Side chains at a nanobody interface with an MmcQ/YjbR protein

The target is a bacterial MmcQ/YjbR family DNA-binding protein: MHFDDLRAYLQSKAGTFEDFPFGPEPLVAKVRGKMFALVSFRKSPLRISLKCDPNYAIVLRETYPAIQAGYHLNKRHWNTVTLDGSIPEEEVLKMIDQSYKLVVKSLPKAQQQNLESSQ

The starting binder is a nanobody of 122 residues: QVQLVESGGGVVQPGRSLRLSCAASGFISSFAYLGWYRQAPGKQRELVASIAVEDGYTNYADSVKGRFTISRDNSKNTMYLQMNSLKPEDTAVYYCATVTPEELEAYGFAHWGQGTQVTVSS

Predicted structure:
Amino acid sequence: MHFDDLRAYLQSKAGTFEDFPFGPEPLVAKVRGKMFALVSFRKSPLRISLKCDPNYAIVLRETYPAIQAGYHLNKRHWNTVTLDGSIPEEEVLKMIDQSYKLVVKSLPKAQQQNLESSQ
Amino acid sequence: QVQLVESGGGVVQPGRSLRLSCAASGFISSFAYLGWYRQAPGKQRELVASIAVEDGYTNYADSVKGRFTISRDNSKNTMYLQMNSLKPEDTAVYYCATVTPEELEAYGFAHWGQGTQVTVSS
């Protein structure tokens, strides 16, 4: 998966905003001010950090060698995925969708409704 | 609450060096990121350097790369910015900043010092 394709997929999520709070990388994708993805892209392979249900995060790490506890993040709630081709692209996109949904679910209900109505 | 206090600013001639220090009230080993920002008069605050605590990965603004070095001393709960080959363009108020892994979800940097002035002039 190329960086441009990944970036476009992140931007396709309603209310997405890009930020670079720590320097030239990582690229940080936010929804209503909360992060749902961090992308390290200046070296190959790409790495993406995603929020995940804590129990499922453990299952993913045990299933996929390319998945580790979130770098620099809360290790219980975040995974870092190395996009080295060992994980199907479709599965990576599902993990992005799950991260986005979890973060949106943590927003105040009024903001969740605004995202749904502005699709 | 995290408190950050910068020191080491001053007035220096072009080409000279300064070392800024930032003392933290808590353990700096517990943060996700440590960083230095600067703000020149009439300009927006800009990142100078950052360090990821877990693996020591550093980022620098292009304008300071090769001249400035961010570092830390966990035993003193202090981060540093070594500024070499200073230029008049480096004149600014310098701020240190931190964020915990838990705060990172909502913020970039969450805790800021009050700033220390660096002036580079002949």

The site includes a target loop around Phe22, another running from Gly70 to Lys75, and strands bearing Lys30, Met35, Lys51 and Trp78. The nanobody meets it with its three variable loops, CDR1, CDR2 and CDR3, and part of its framework. Numbering is sequential along each chain and follows no antibody scheme. All structures and outcomes here are computed, not measured in an assay.

What happens when the binder's Asp55, in CDR2, is mutated to Leu? The mutation is predicted to be beneficial, and this candidate becomes the best design so far. Aspartate only grazes the target's His72, whereas leucine lies against both Tyr71 and His72, and the binder's backbone at 54 and 55 gains hydrogen bonds to His72. A nonpolar side chain probably suits these rings better than a carboxylate does.

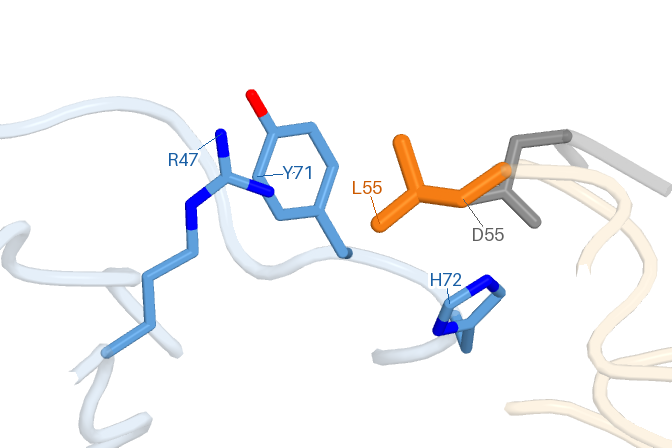
Asp55 to Leu, with the old side chain in gray, the new one in orange, and target Arg47, Tyr71 and His72 in blue. Throughout, dashed lines are the polar contacts of just the one model drawn; the discussion ignores those that don't recur across predictions.

With Leu55 in place, how does Glu105 to Asp in CDR3 fare? It ranks lower. Aspartate keeps the salt bridge to the target's Lys51, the backbone pairing with Met35 and the hydrogen bond to Trp78, but no longer rests against that tryptophan. Glutamate's extra methylene seems to supply useful packing.

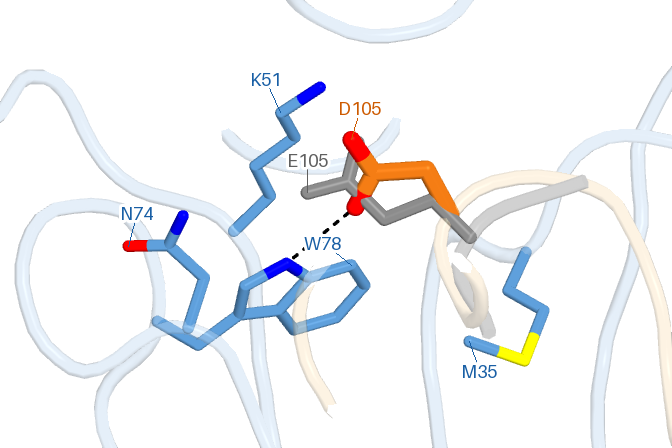
Glu105 to Asp, with target Met35, Lys51, Asn74 and Trp78.

What does Pro101 to Gln do in CDR3? The calculation strongly disfavors it. Proline sits against the target's His72 and Leu73, and with glutamine the binder cannot be placed reliably. The compact ring may both fit this surface and hold the loop in shape.

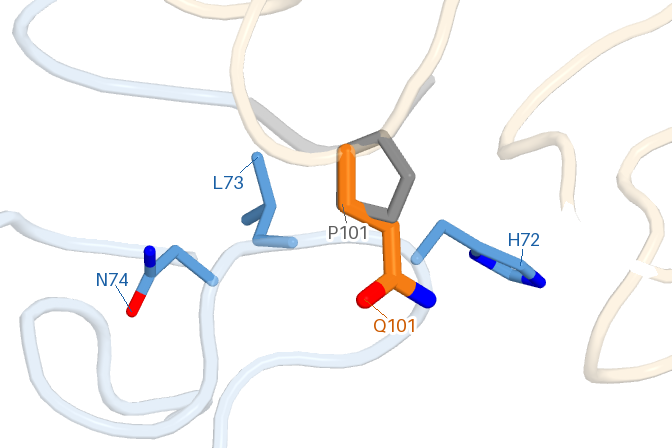
Pro101 to Gln, beside target His72, Leu73 and Asn74.

And Pro101 to Leu? This candidate ranks far below the best design so far. Leucine still reaches the target's Leu73 but loses His72. The binder's Ala32 also leaves His72, and its Glu54 gives up some contact with that target loop. Nonpolar character alone apparently cannot replace proline's shape.

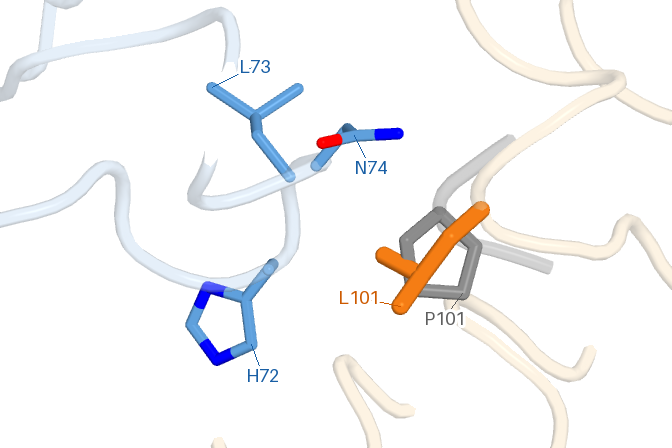
Pro101 to Leu, beside target His72, Leu73 and Asn74.

How does CDR2 respond to Ala52 to Gln? The mutation is predicted to be very damaging. Alanine's methyl group touches the target's His72, while the glutamine candidate has no dependable bound structure. There may be too little room here for a long, polar side chain.

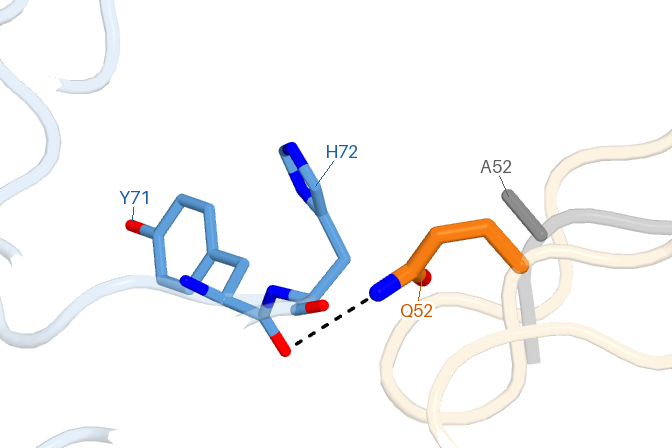
Ala52 to Gln, near target Tyr71 and His72.

What follows from Phe109 to Tyr in CDR3? The candidate is predicted to bind more weakly. Either ring lies against the target's Phe22, so the contacts do not explain the difference. One possibility is that the added hydroxyl is costly to bury.

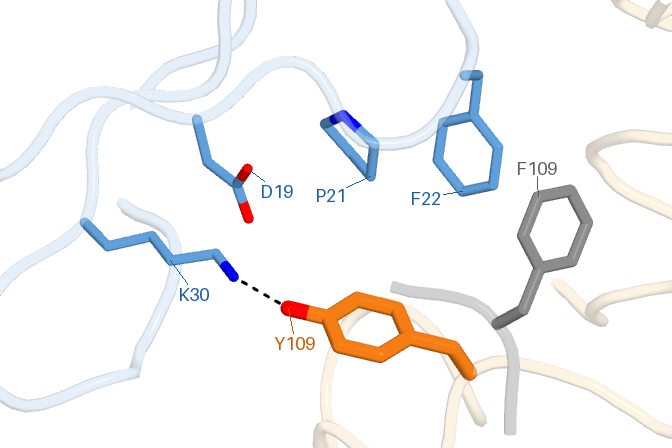
Phe109 to Tyr, with target Asp19, Pro21, Phe22 and Lys30.

Where does Glu105 to Tyr rank? It falls below the best design so far. Tyrosine preserves the backbone pairing with the target's Met35 and the packing against Trp78, but loses the Lys51 salt bridge and the hydrogen bond to Trp78. Aspartate keeps the polar bonds and tyrosine keeps the packing, which suggests that glutamate is favored for providing both.

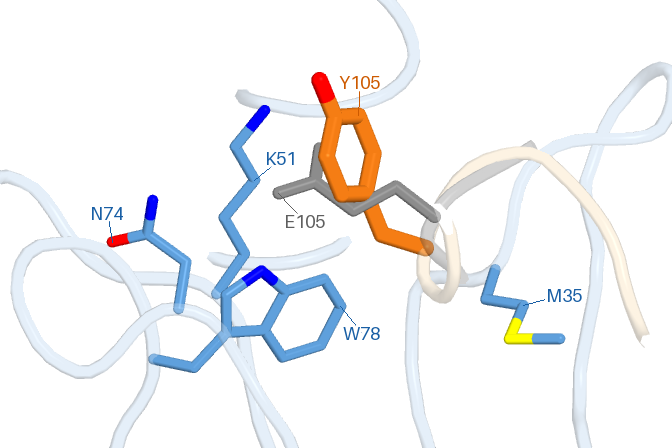
Glu105 to Tyr, with target Met35, Lys51, Asn74 and Trp78.

What is the effect of Ser50 to Tyr in CDR2? It is predicted to be strongly deleterious. Serine forms a hydrogen bond with the backbone of the target's Phe22, and with tyrosine no convincing complex emerges. Both carry a hydroxyl, but the large ring probably cannot put it in the same place.

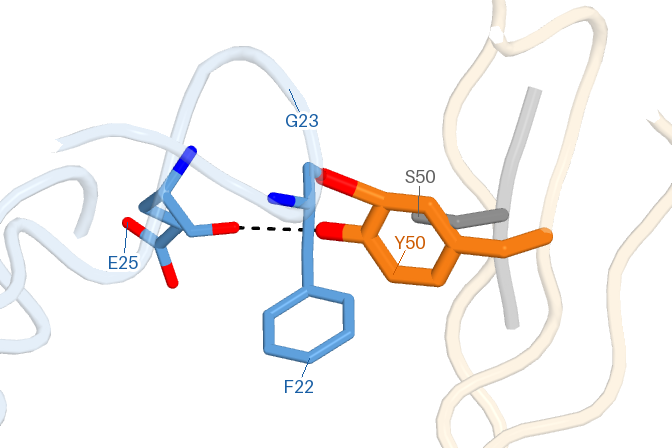
Ser50 to Tyr, near target Phe22, Gly23 and Glu25.

How does the calculation treat Leu104 to Pro in CDR3? It ranks the candidate far lower. Leucine nestles among the target's Phe22, Met35 and Leu73, whereas the proline candidate's placement is uncertain. Proline likely lacks the reach to fill this nonpolar patch, and it may also distort the loop.

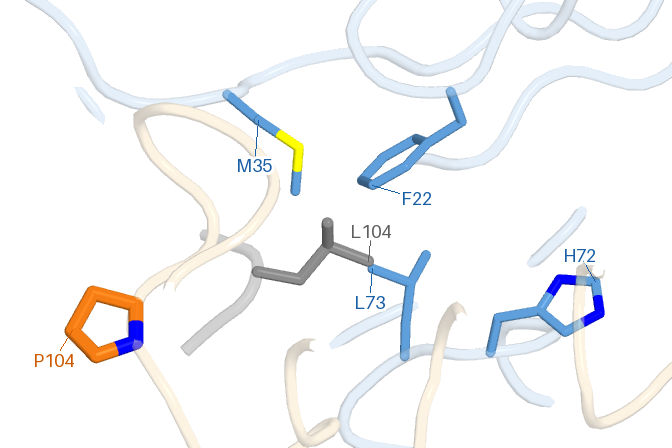
Leu104 to Pro, overlaid on the earlier design's pose, with target Phe22, Met35, His72 and Leu73.

What about Tyr33 to Met in CDR1? Much weaker binding is predicted. Tyrosine contacts the target's Phe22 and His72, linking the two loops of the site, and methionine leaves the model without a trustworthy arrangement. A flexible chain may be a poor substitute for a flat ring against these aromatic residues.

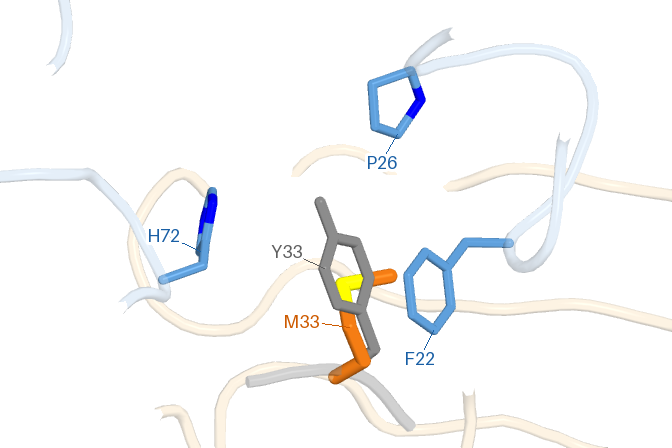
Tyr33 to Met, with target Phe22, Pro26 and His72.

What comes of Tyr107 to Gly in CDR3? The candidate is predicted to bind much more tightly and becomes the best design so far. Tyrosine has no consistent contact with the target, while glycine's backbone makes a hydrogen bond to the target's Lys30. The binder's Leu104 also gains contact with target His72, although the backbone of binder Glu54 loses its bond to that residue. Glycine's small size or flexibility plausibly lets the main chain approach the lysine.

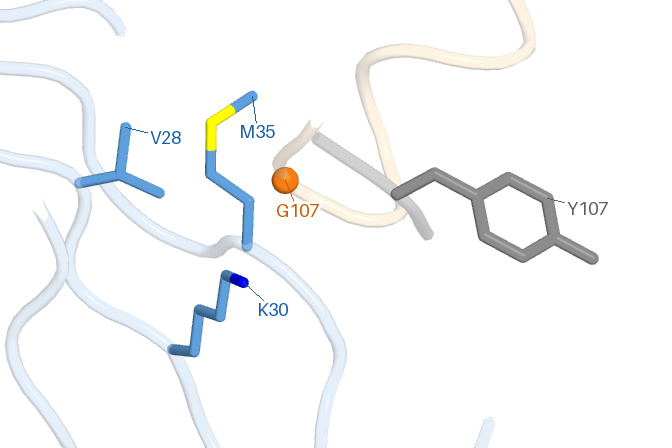
Tyr107 to Gly, with the old binder overlaid on the new pose, near target Val28, Lys30 and Met35.

With Leu55 and Gly107 carried forward, how does Glu54 to Tyr in CDR2 compare? It is disfavored. Tyrosine still lies against the target's Tyr71 and His72, but the salt bridge to Lys75 and the hydrogen bond to the His72 backbone disappear. So does a hydrogen bond from binder Glu102 to target Asn74. The carboxylate seems to offer something that packing alone cannot.

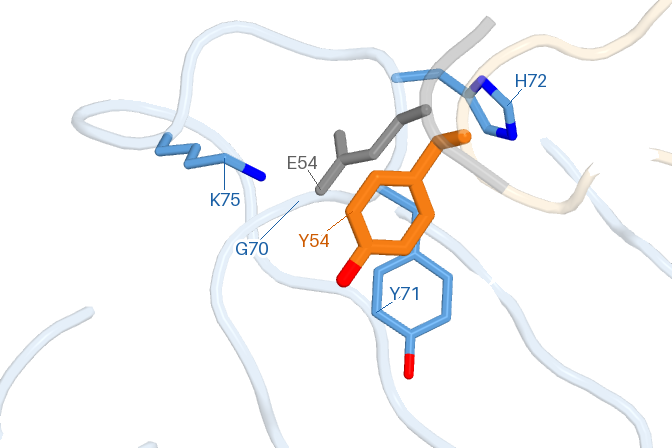
Glu54 to Tyr, with target Gly70, Tyr71, His72 and Lys75.

What does Ser50 to Leu bring? The mutation is predicted to be highly damaging. Leucine touches the target's Phe22, as serine does in the best design so far, but cannot make serine's hydrogen bond. Elsewhere, binder Val99 loses target Phe22, binder Glu102 loses target Asn74, and binder Leu104 trades target His72 for Met35. Together with the tyrosine result, this suggests that position 50 suits a small hydrogen-bonding residue.

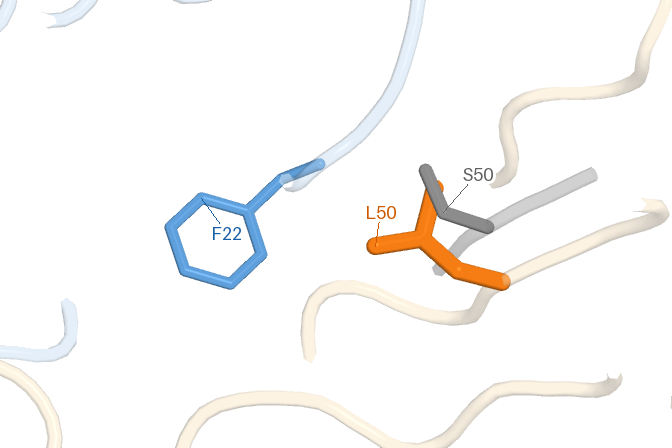
Ser50 to Leu, beside target Phe22.

Where does Gly107 to Leu stand? It ranks far lower. The backbone hydrogen bond to the target's Lys30 vanishes, leucine finds no lasting contact, and other contacts shift around the target's Phe22, Met35, His72 and Asn74. Both leucine and tyrosine trail glycine by a wide margin, so a bulky side chain may keep the backbone from Lys30.

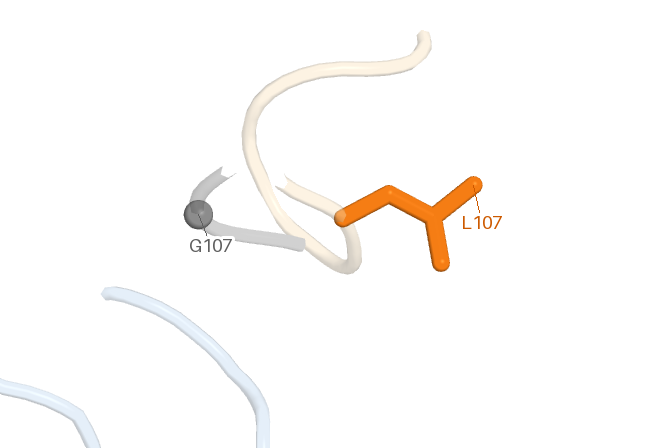
Gly107 to Leu, with the old binder overlaid on the new pose.

How does Tyr33 to Phe turn out? It is predicted to be neutral, and Tyr33 stays. Phenylalanine keeps the contacts with the target's Phe22 and His72 and adds Pro26, while binder Glu102 loses its bond to target Asn74. Set beside the methionine result, this implies that the ring matters more than the hydroxyl.

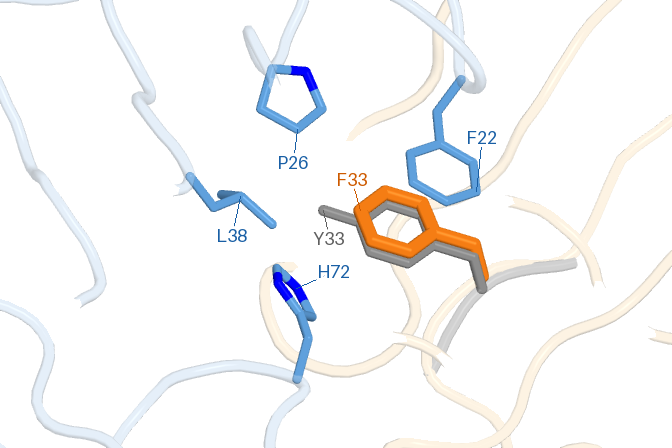
Tyr33 to Phe, with target Phe22, Pro26, Leu38 and His72.

What results from Leu104 to Ser? The calculation disfavors it heavily. In the best design so far, leucine meets the target's Phe22, His72 and Leu73, and with serine no reliable binding mode is found. Since serine and proline both fare badly, the loss of a large nonpolar side chain is the simplest shared explanation.

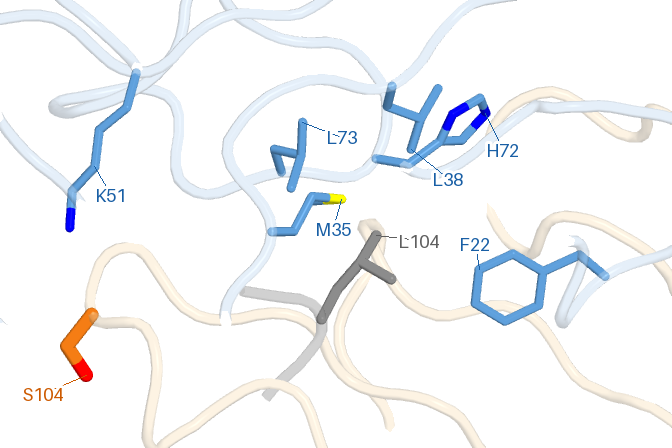
Leu104 to Ser, overlaid on the earlier design's pose, with target residues including Phe22, Met35, His72 and Leu73.

What happens with Ala106 to Arg in CDR3? The mutation is predicted to be tolerated, ranking about the same, and it is not carried forward. Both residues merely brush the target's Lys30, Gly33 and Met35. The side chain probably points toward solvent, where size and charge matter little.

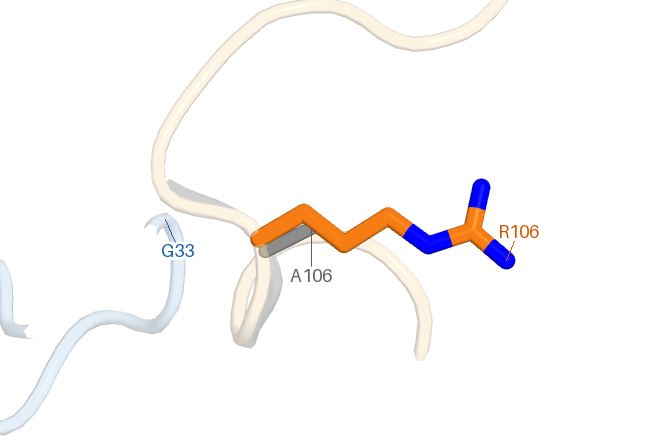
Ala106 to Arg, near target Gly33.

The best design overall combines Asp55 to Leu with Tyr107 to Gly, ranks far above the start, and has a confidently predicted interface: QVQLVESGGGVVQPGRSLRLSCAASGFISSFAYLGWYRQAPGKQRELVASIAVELGYTNYADSVKGRFTISRDNSKNTMYLQMNSLKPEDTAVYYCATVTPEELEAGGFAHWGQGTQVTVSS

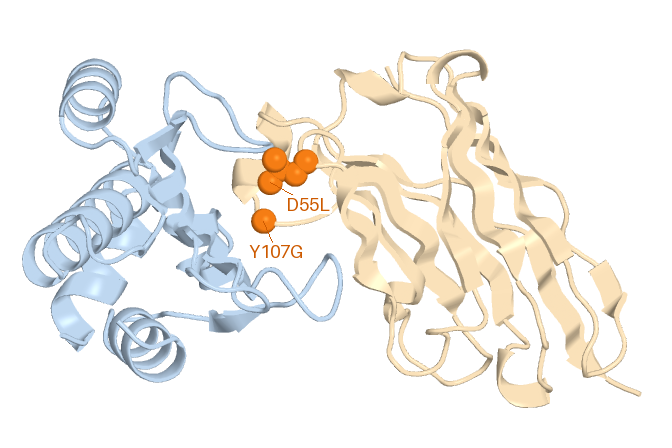
The whole final complex, with the target in pale blue, the binder in pale orange, and the changes at Leu55 and Gly107 as orange spheres.

Against this target, the predictions favor a binder that covers Phe22 and the stretch from Tyr71 to Leu73 with well-fitted nonpolar groups. On the binder, that means an aromatic ring at 33, leucine at 55 and 104, proline at 101, and phenylalanine over tyrosine at 109. Around this core, they favor glutamates at 54 and 105, which combine packing with salt bridges to the target's Lys75 and Lys51, respectively.

The predictions also favor small binder residues where the chains appear to come close: serine at 50 for the target's Phe22 backbone, alanine at 52 against His72, and glycine at 107 for a backbone bond to Lys30. Position 106 accepts alanine or arginine. The changes they argue against are added bulk at 50, 52 or 107, loss of the ring at 33 or 101, a smaller residue at 104, and replacement of either glutamate.